# Nanobody variants against an archaeal UPF0033 domain-containing protein

Target, a UPF0033 domain-containing protein from Archaea: MSDYETLDLKGEHCPDTFVYTKIKAEEIGYSSGGKLKVIVDYPPAVESIPRSLAQENKGYRVTEVKKTGNNIYEIYIDIPPLE

Starting nanobody (both chains numbered sequentially): QVQLQESGGGLVQPGGSLRLSCAASGFTVSDDFMSWVRQAPGEGREWVSDISGGYGFTFYADSVKGRFTIARDNVKNTLYLLMDSLKSDDTAVYYCARDEFSGIDYGNYEYHWGQGTQVTVSS

Predicted starting complex, target first:
Amino acid sequence: MSDYETLDLKGEHCPDTFVYTKIKAEEIGYSSGGKLKVIVDYPPAVESIPRSLAQENKGYRVTEVKKTGNNIYEIYIDIPPLE
Amino acid sequence: QVQLQESGGGLVQPGGSLRLSCAASGFTVSDDFMSWVRQAPGEGREWVSDISGGYGFTFYADSVKGRFTIARDNVKNTLYLLMDSLKSDDTAVYYCARDEFSGIDYGNYEYHWGQGTQVTVSS
């Protein structure tokens, strides 16, 4: 199994890009923590997802944001175990 | 009302450096997703670099990683492309562009391009 779970949000827009990211991050955090890769093809999500995750105040850490294709970005997130 | 004006191009030798500027008016550079794109003779446009609004995440094409740096100056409302270690393959007209994904209205798109600035790398 790779180190990163993948959440493919191509075709999604605000607010759903964050809503789905939040749900998945909580699933991972309450399971034992881990790493999440979010794929978006909506460039504003590059800013809005990291900003919204920071506002959750749950220790999420965006470690990298990459552009991997035509308006396709990958957001890499470390998720600590949550209580 | 939105205007972009590129400058700073010129003739340089391989290994040389240039700084391109893109003076913007009608909007705030640091609020928007901004890009550099180039077009070499006889080729299509090639994406070079992006900088996101807000945090300013930067992205680079593989062909320029480690040699080019995108930057912005909020006081001068200007986007920059700092080019080091220039190669003949970098010869192109360079354009800056404003990405309309920064708009609030879903489905409203406005693409703005400058007139371009020529960069020529030859020995």

All structures and binding effects described here are predicted by computation, and none has been measured.

## D99->L

Q: What does D99->L do in the nanobody's CDR3?

A: The candidate is expected to be a stronger binder than the start and becomes the working design. Aspartate has no steady contact, whereas leucine rests on target P44, whose nonpolar ring probably prefers an uncharged neighbor. Contact with target V46 also passes from binder F59 to F33.

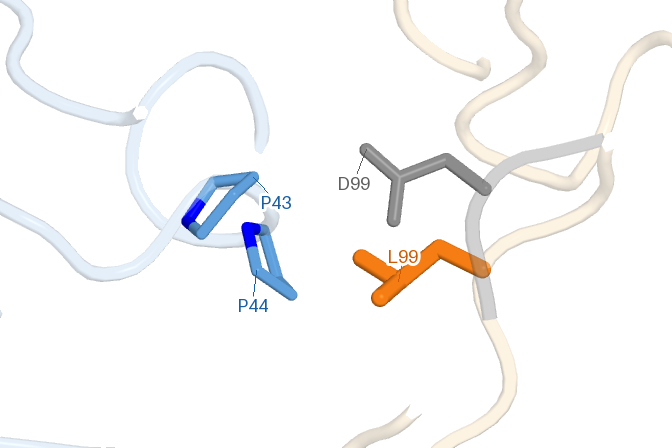
D99->L near target P43 and P44, with the old side chain gray, the new one orange and target residues blue. The close-ups each come from a single predicted structure, whose polar contacts are dashed; the text follows the consensus of the predictions, so the two can differ.

## D50->W

Q: How does D50->W fare in CDR2?

A: A much weaker binder is expected, so D50 stays. The aspartate forms a salt bridge with target K67 and a hydrogen bond to target Y73. Tryptophan yields no reliable model of the complex, plausibly because it removes the charge and adds bulk.

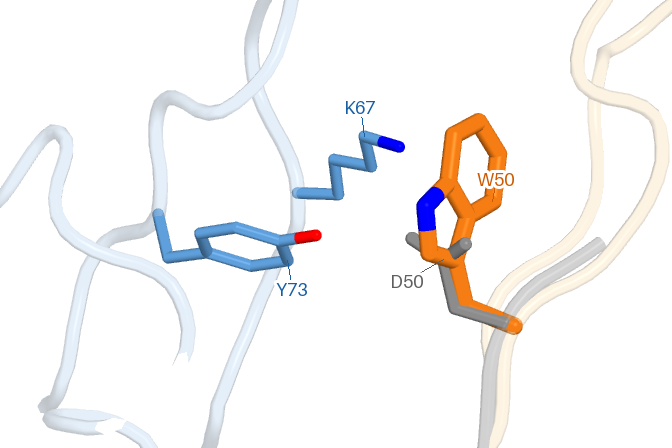
D50->W laid onto the earlier design's pose, with target K67 and Y73.

## G53->R

Q: What follows from G53->R in CDR2?

A: This candidate is expected to be a far weaker binder and is dropped. Glycine only grazes target E47 and R51. Arginine could in principle pair with E47, but the nanobody can no longer be placed with confidence.

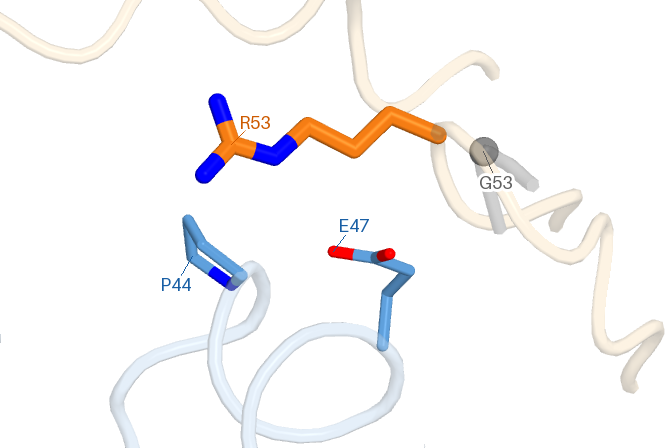
G53->R beside target P44 and E47.

## G53->H

Q: And G53->H, at the same position?

A: It too is expected to be a much weaker binder, and G53 remains. Glycine's light contact with target E47 and R51 again gives way to an uncertain complex. Both results suggest that the loop needs glycine's small size or backbone freedom here.

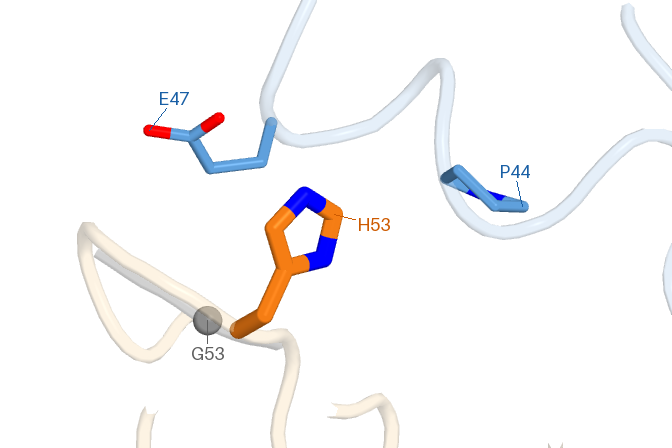
G53->H beside target P44 and E47.

## F57->Y

Q: What happens when F57->Y adds a hydroxyl in CDR2?

A: The result is expected to be a stronger binder, and Y57 joins the working design. The ring still lies against target V46, P50 and V65, though no longer E47. Binder F59 takes over F33's contact with target V46, and binder Y111 gains a hydrogen bond to target N71. The added hydroxyl shows no bond to the target, so the benefit may be indirect.

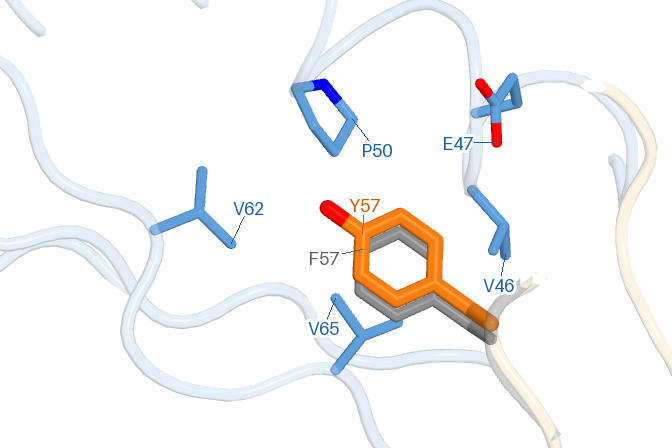
F57->Y among target V46, E47, P50, V62 and V65.

## D50->E

Q: What comes of lengthening a CDR2 acid with D50->E?

A: A weaker binder is expected, so aspartate is kept. Glutamate preserves the bonds to target K67 and Y73 and also presses against K67. Binder F33 and F101 gain packing, but Y55, F59 and Y106 lose it with target P50, V46 and C14, respectively. The extra length may shift the surrounding fit.

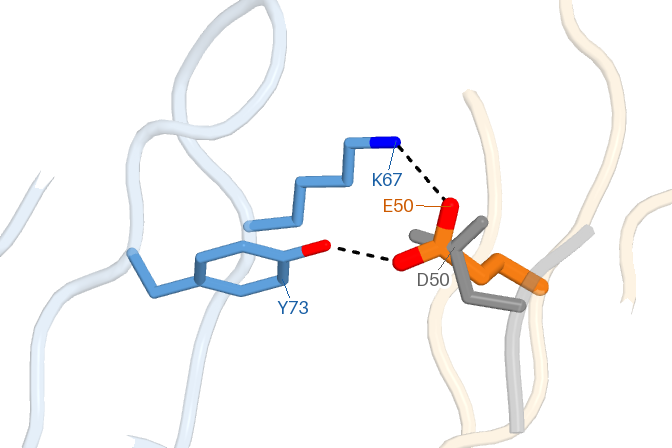
D50->E with target K67 and Y73.

## F59->L

Q: How does the CDR2 replacement F59->L turn out?

A: It is expected to give a much weaker binder and is set aside. Phenylalanine covers target V46, V65, K66, K67 and Y73, while the leucine candidate has no dependable pose. This mostly strand-built surface seems to need more than hydrophobicity alone.

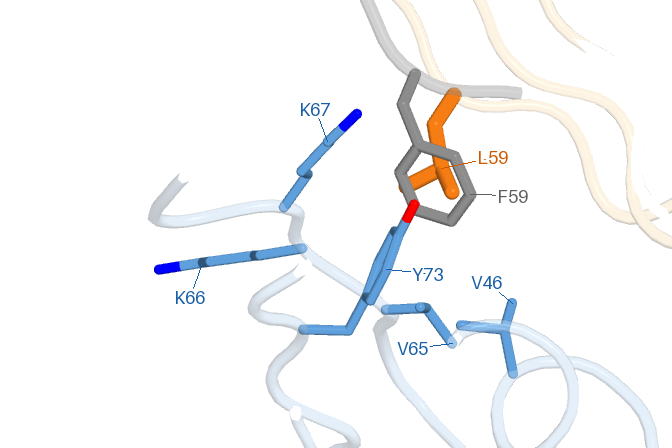
F59->L with target V46, V65, K66, K67 and Y73.

## F33->I

Q: What is the effect of F33->I in CDR1?

A: The candidate is expected to be a far weaker binder, so F33 stays. Phenylalanine spans target P43 and Y73, but isoleucine reaches only P43. Binder Y109 also loses target P43. Binder F101 gains that contact, and G53 and G54 gain backbone hydrogen bonds to target E47, apparently without making up the difference.

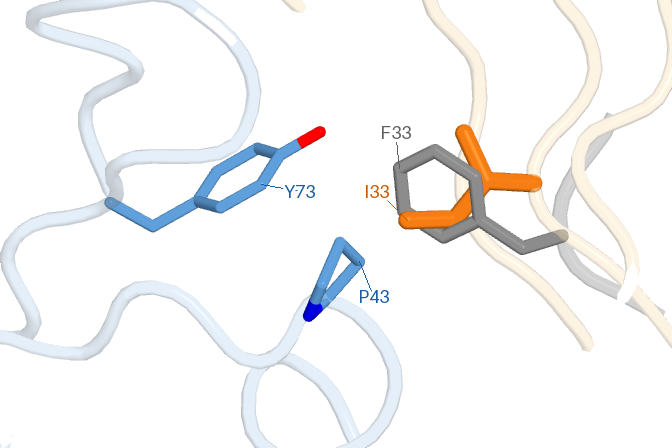
F33->I next to target P43 and Y73.

## G54->D

Q: Where does G54->D in CDR2 lead?

A: It is expected to make a stronger binder and is carried forward. Glycine only brushes target E47, whereas the backbones of both D54 and binder G53 now hydrogen-bond to it. Binder F59 loses target V46. Since aspartate and glutamate share a negative charge, the gain probably comes from loop shape.

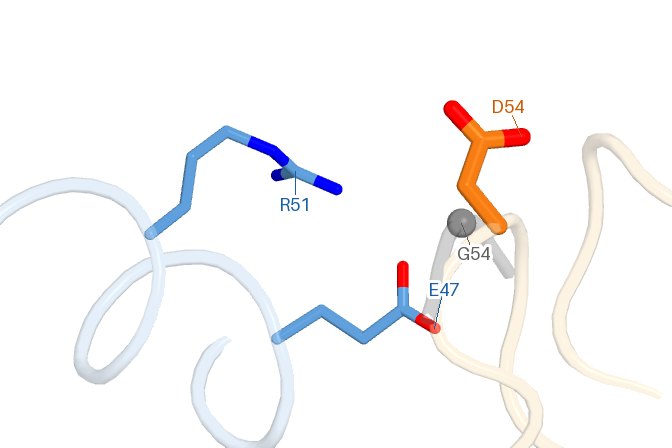
G54->D near target E47 and R51.

## D105->R

Q: What does reversing a CDR3 charge with D105->R do?

A: A weaker binder is expected, and D105 is retained. Aspartate has no lasting target contact, and arginine merely skims target H13. Binder Y109 meanwhile loses its hydrogen bond to target N71, which may account for the cost.

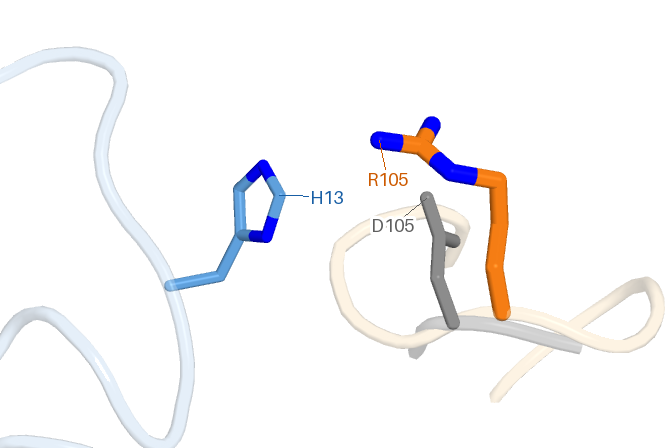
D105->R near target H13.

## Y111->V

Q: How does Y111->V in CDR3 compare with the working design?

A: It is expected to be a weaker binder and is not kept. Valine cannot make tyrosine's hydrogen bond to target N71. Binder L99 and Y109 also lose target P43, and Y109 loses a hydrogen bond to the backbone of target D41. Although binder F101 and Y106 gain contacts, Y111 appears to help organize CDR3.

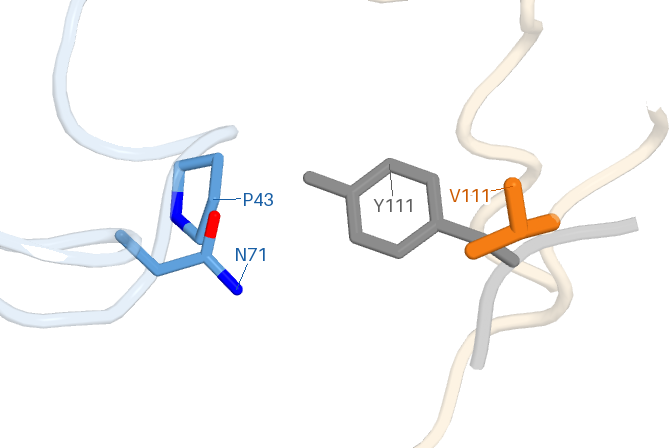
Y111->V with target P43 and N71.

## F59->M

Q: What about F59->M in CDR2?

A: This candidate is expected to be a much weaker binder, leaving F59 in place. Methionine keeps target V65, K66 and Y73 but loses K67. Binder Y57 gains target V62, while binder S52 parts from target E47 and binder F33 from target P43. Taken with leucine, this suggests that a broad, rigid ring seats the interface.

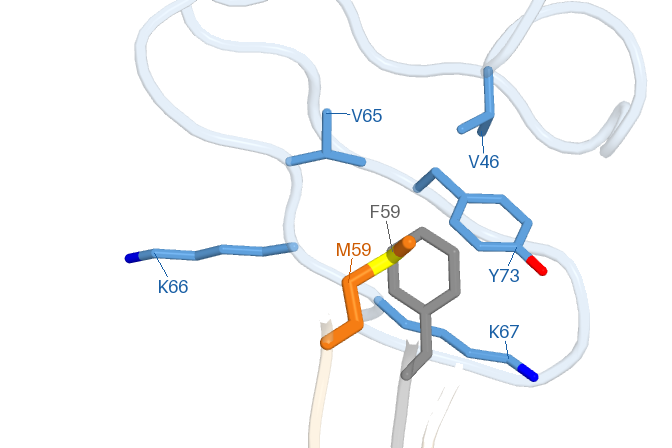
F59->M with target V46, V65, K66, K67 and Y73.

## S52->N

Q: What results from exchanging polar side chains in CDR2 with S52->N?

A: A far weaker binder is expected, so serine stays. It nestles against target E47 and hydrogen-bonds to it. Asparagine can also donate hydrogen bonds, yet no trustworthy complex emerges, perhaps for lack of room.

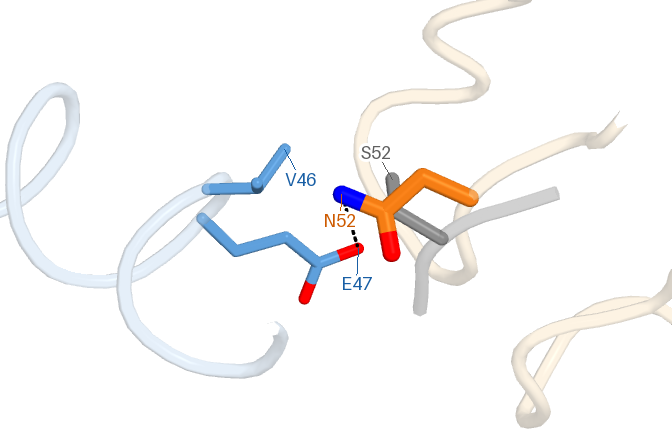
S52->N beside target V46 and E47.

## S52->H

Q: How does S52->H fare at that site?

A: It is likewise expected to be a much weaker binder and is discarded. The modelled arrangement is too uncertain to show what replaces serine's bond to target E47. Both replacements are larger than serine, which points to a size limit.

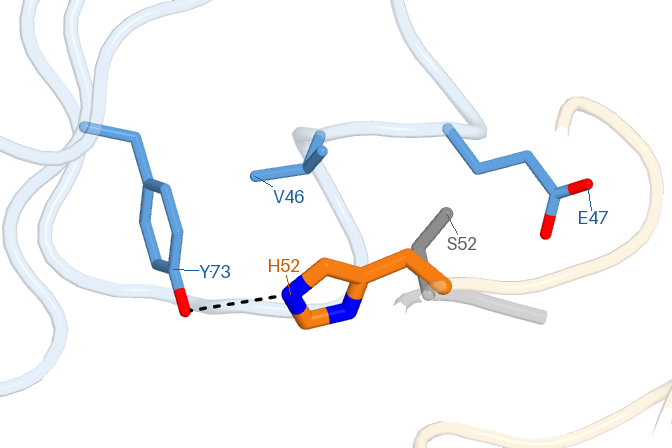
S52->H beside target V46, E47 and Y73.

## F101->L

Q: What does F101->L bring to CDR3?

A: The candidate is expected to be a stronger binder and becomes the working design. Leucine lies against target Y42 and P44 just as phenylalanine does. An aromatic ring seems unnecessary here, but the contacts do not explain the gain.

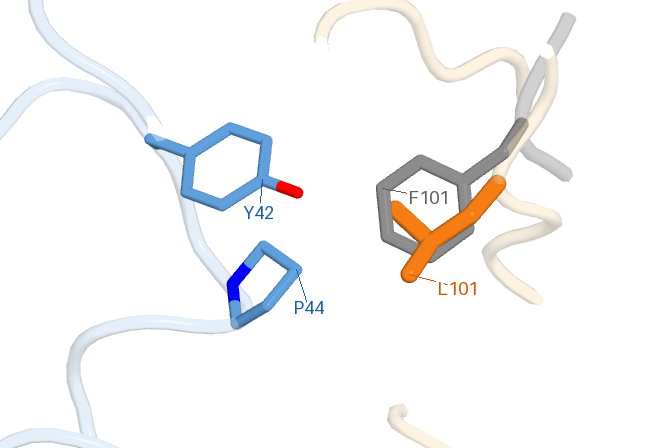
F101->L against target Y42 and P44.

## G56->M

Q: What happens with G56->M in CDR2?

A: A weaker binder is expected, so G56 remains. The backbone hydrogen bond to target E47 persists, and binder Y55 gains contact with target P50. Neither explains the decline, though a side chain here might strain the loop.

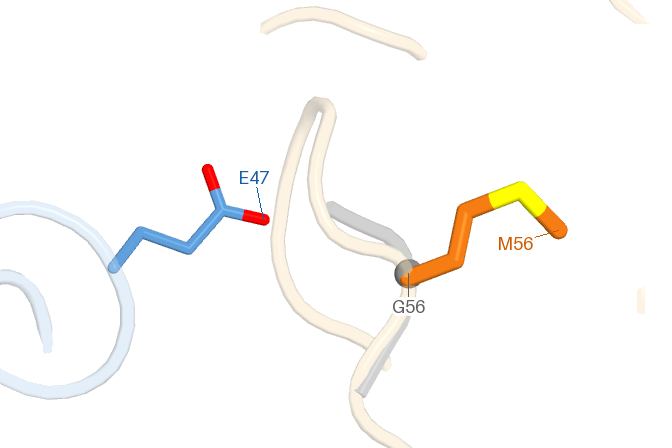
G56->M near target E47.

## F33->P

Q: How does F33->P play out in CDR1?

A: It is expected to produce a weaker binder and is left behind. Phenylalanine touches target P43, V46 and Y73, while proline holds no steady contact, and binder L99 loses target P44. As with isoleucine, the ring's reach is probably missed, though the contacts do not show why proline costs less.

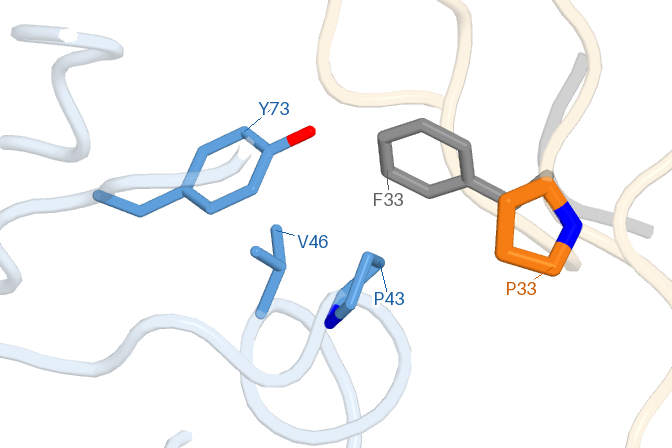
F33->P with target P43, V46 and Y73.

## Y106->L

Q: What is the outcome of Y106->L in CDR3?

A: The candidate is expected to be about as strong a binder as the working design, which keeps Y106. Either residue hydrogen-bonds to target Y42 through its backbone, which may explain the tolerance. Binder D105 gains a hydrogen bond to target H13 without evident benefit.

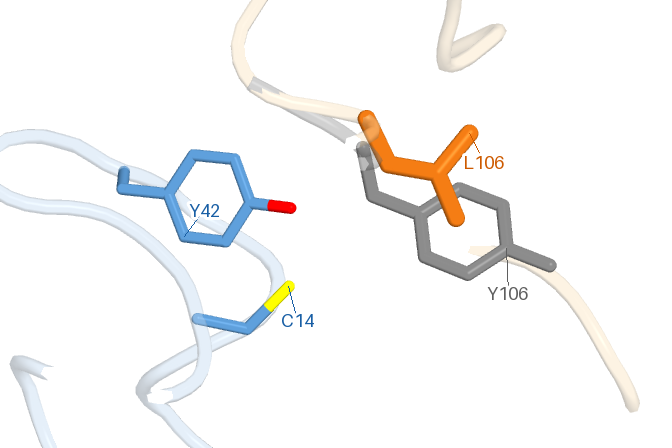
Y106->L near target C14 and Y42.

## G54->D/F57->Y/D99->L/F101->L

The best design overall carries these replacements and is expected to be a much stronger binder than the start, with a confidently modelled interface.

Its sequence: QVQLQESGGGLVQPGGSLRLSCAASGFTVSDDFMSWVRQAPGEGREWVSDISGDYGYTFYADSVKGRFTIARDNVKNTLYLLMDSLKSDDTAVYYCARLELSGIDYGNYEYHWGQGTQVTVSS

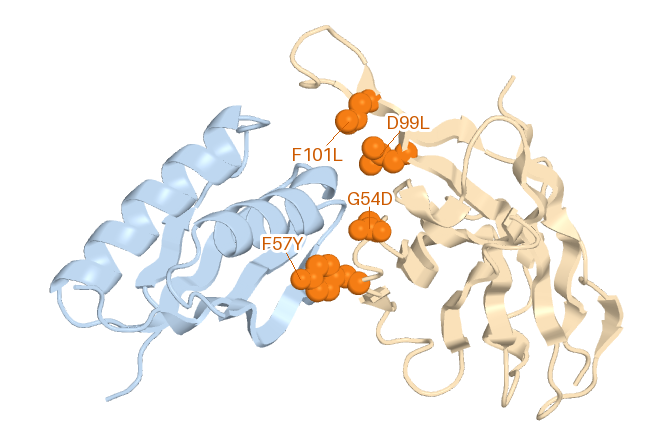
The final complex, with the target pale blue, the binder pale orange and side chains that differ from the start as orange spheres.

## What this target wants from a binder

The predictions favor a CDR2 that cradles target E47 with binder S52 and the backbone of positions 53 to 56. They prefer serine at 52, glycine at 53 and 56, and aspartate at 54. Binder D50 supplies a short acid for target K67 and Y73.

They also favor aromatic rings at binder 33, 57 and 59, with tyrosine preferred at 57, to cover the surface around target P43, V46, P50, V65 and Y73. In CDR3, leucines at 99 and 101 suit the patch from target Y42 to P44, while binder Y109 and Y111 hydrogen-bond to target N71. Binder position 106 tolerates leucine.

For predicted binding, the changes to avoid in the nanobody are larger side chains at 50, 52, 53 or 56, loss of the aromatic ring at 33, 59 or 111, and arginine at 105.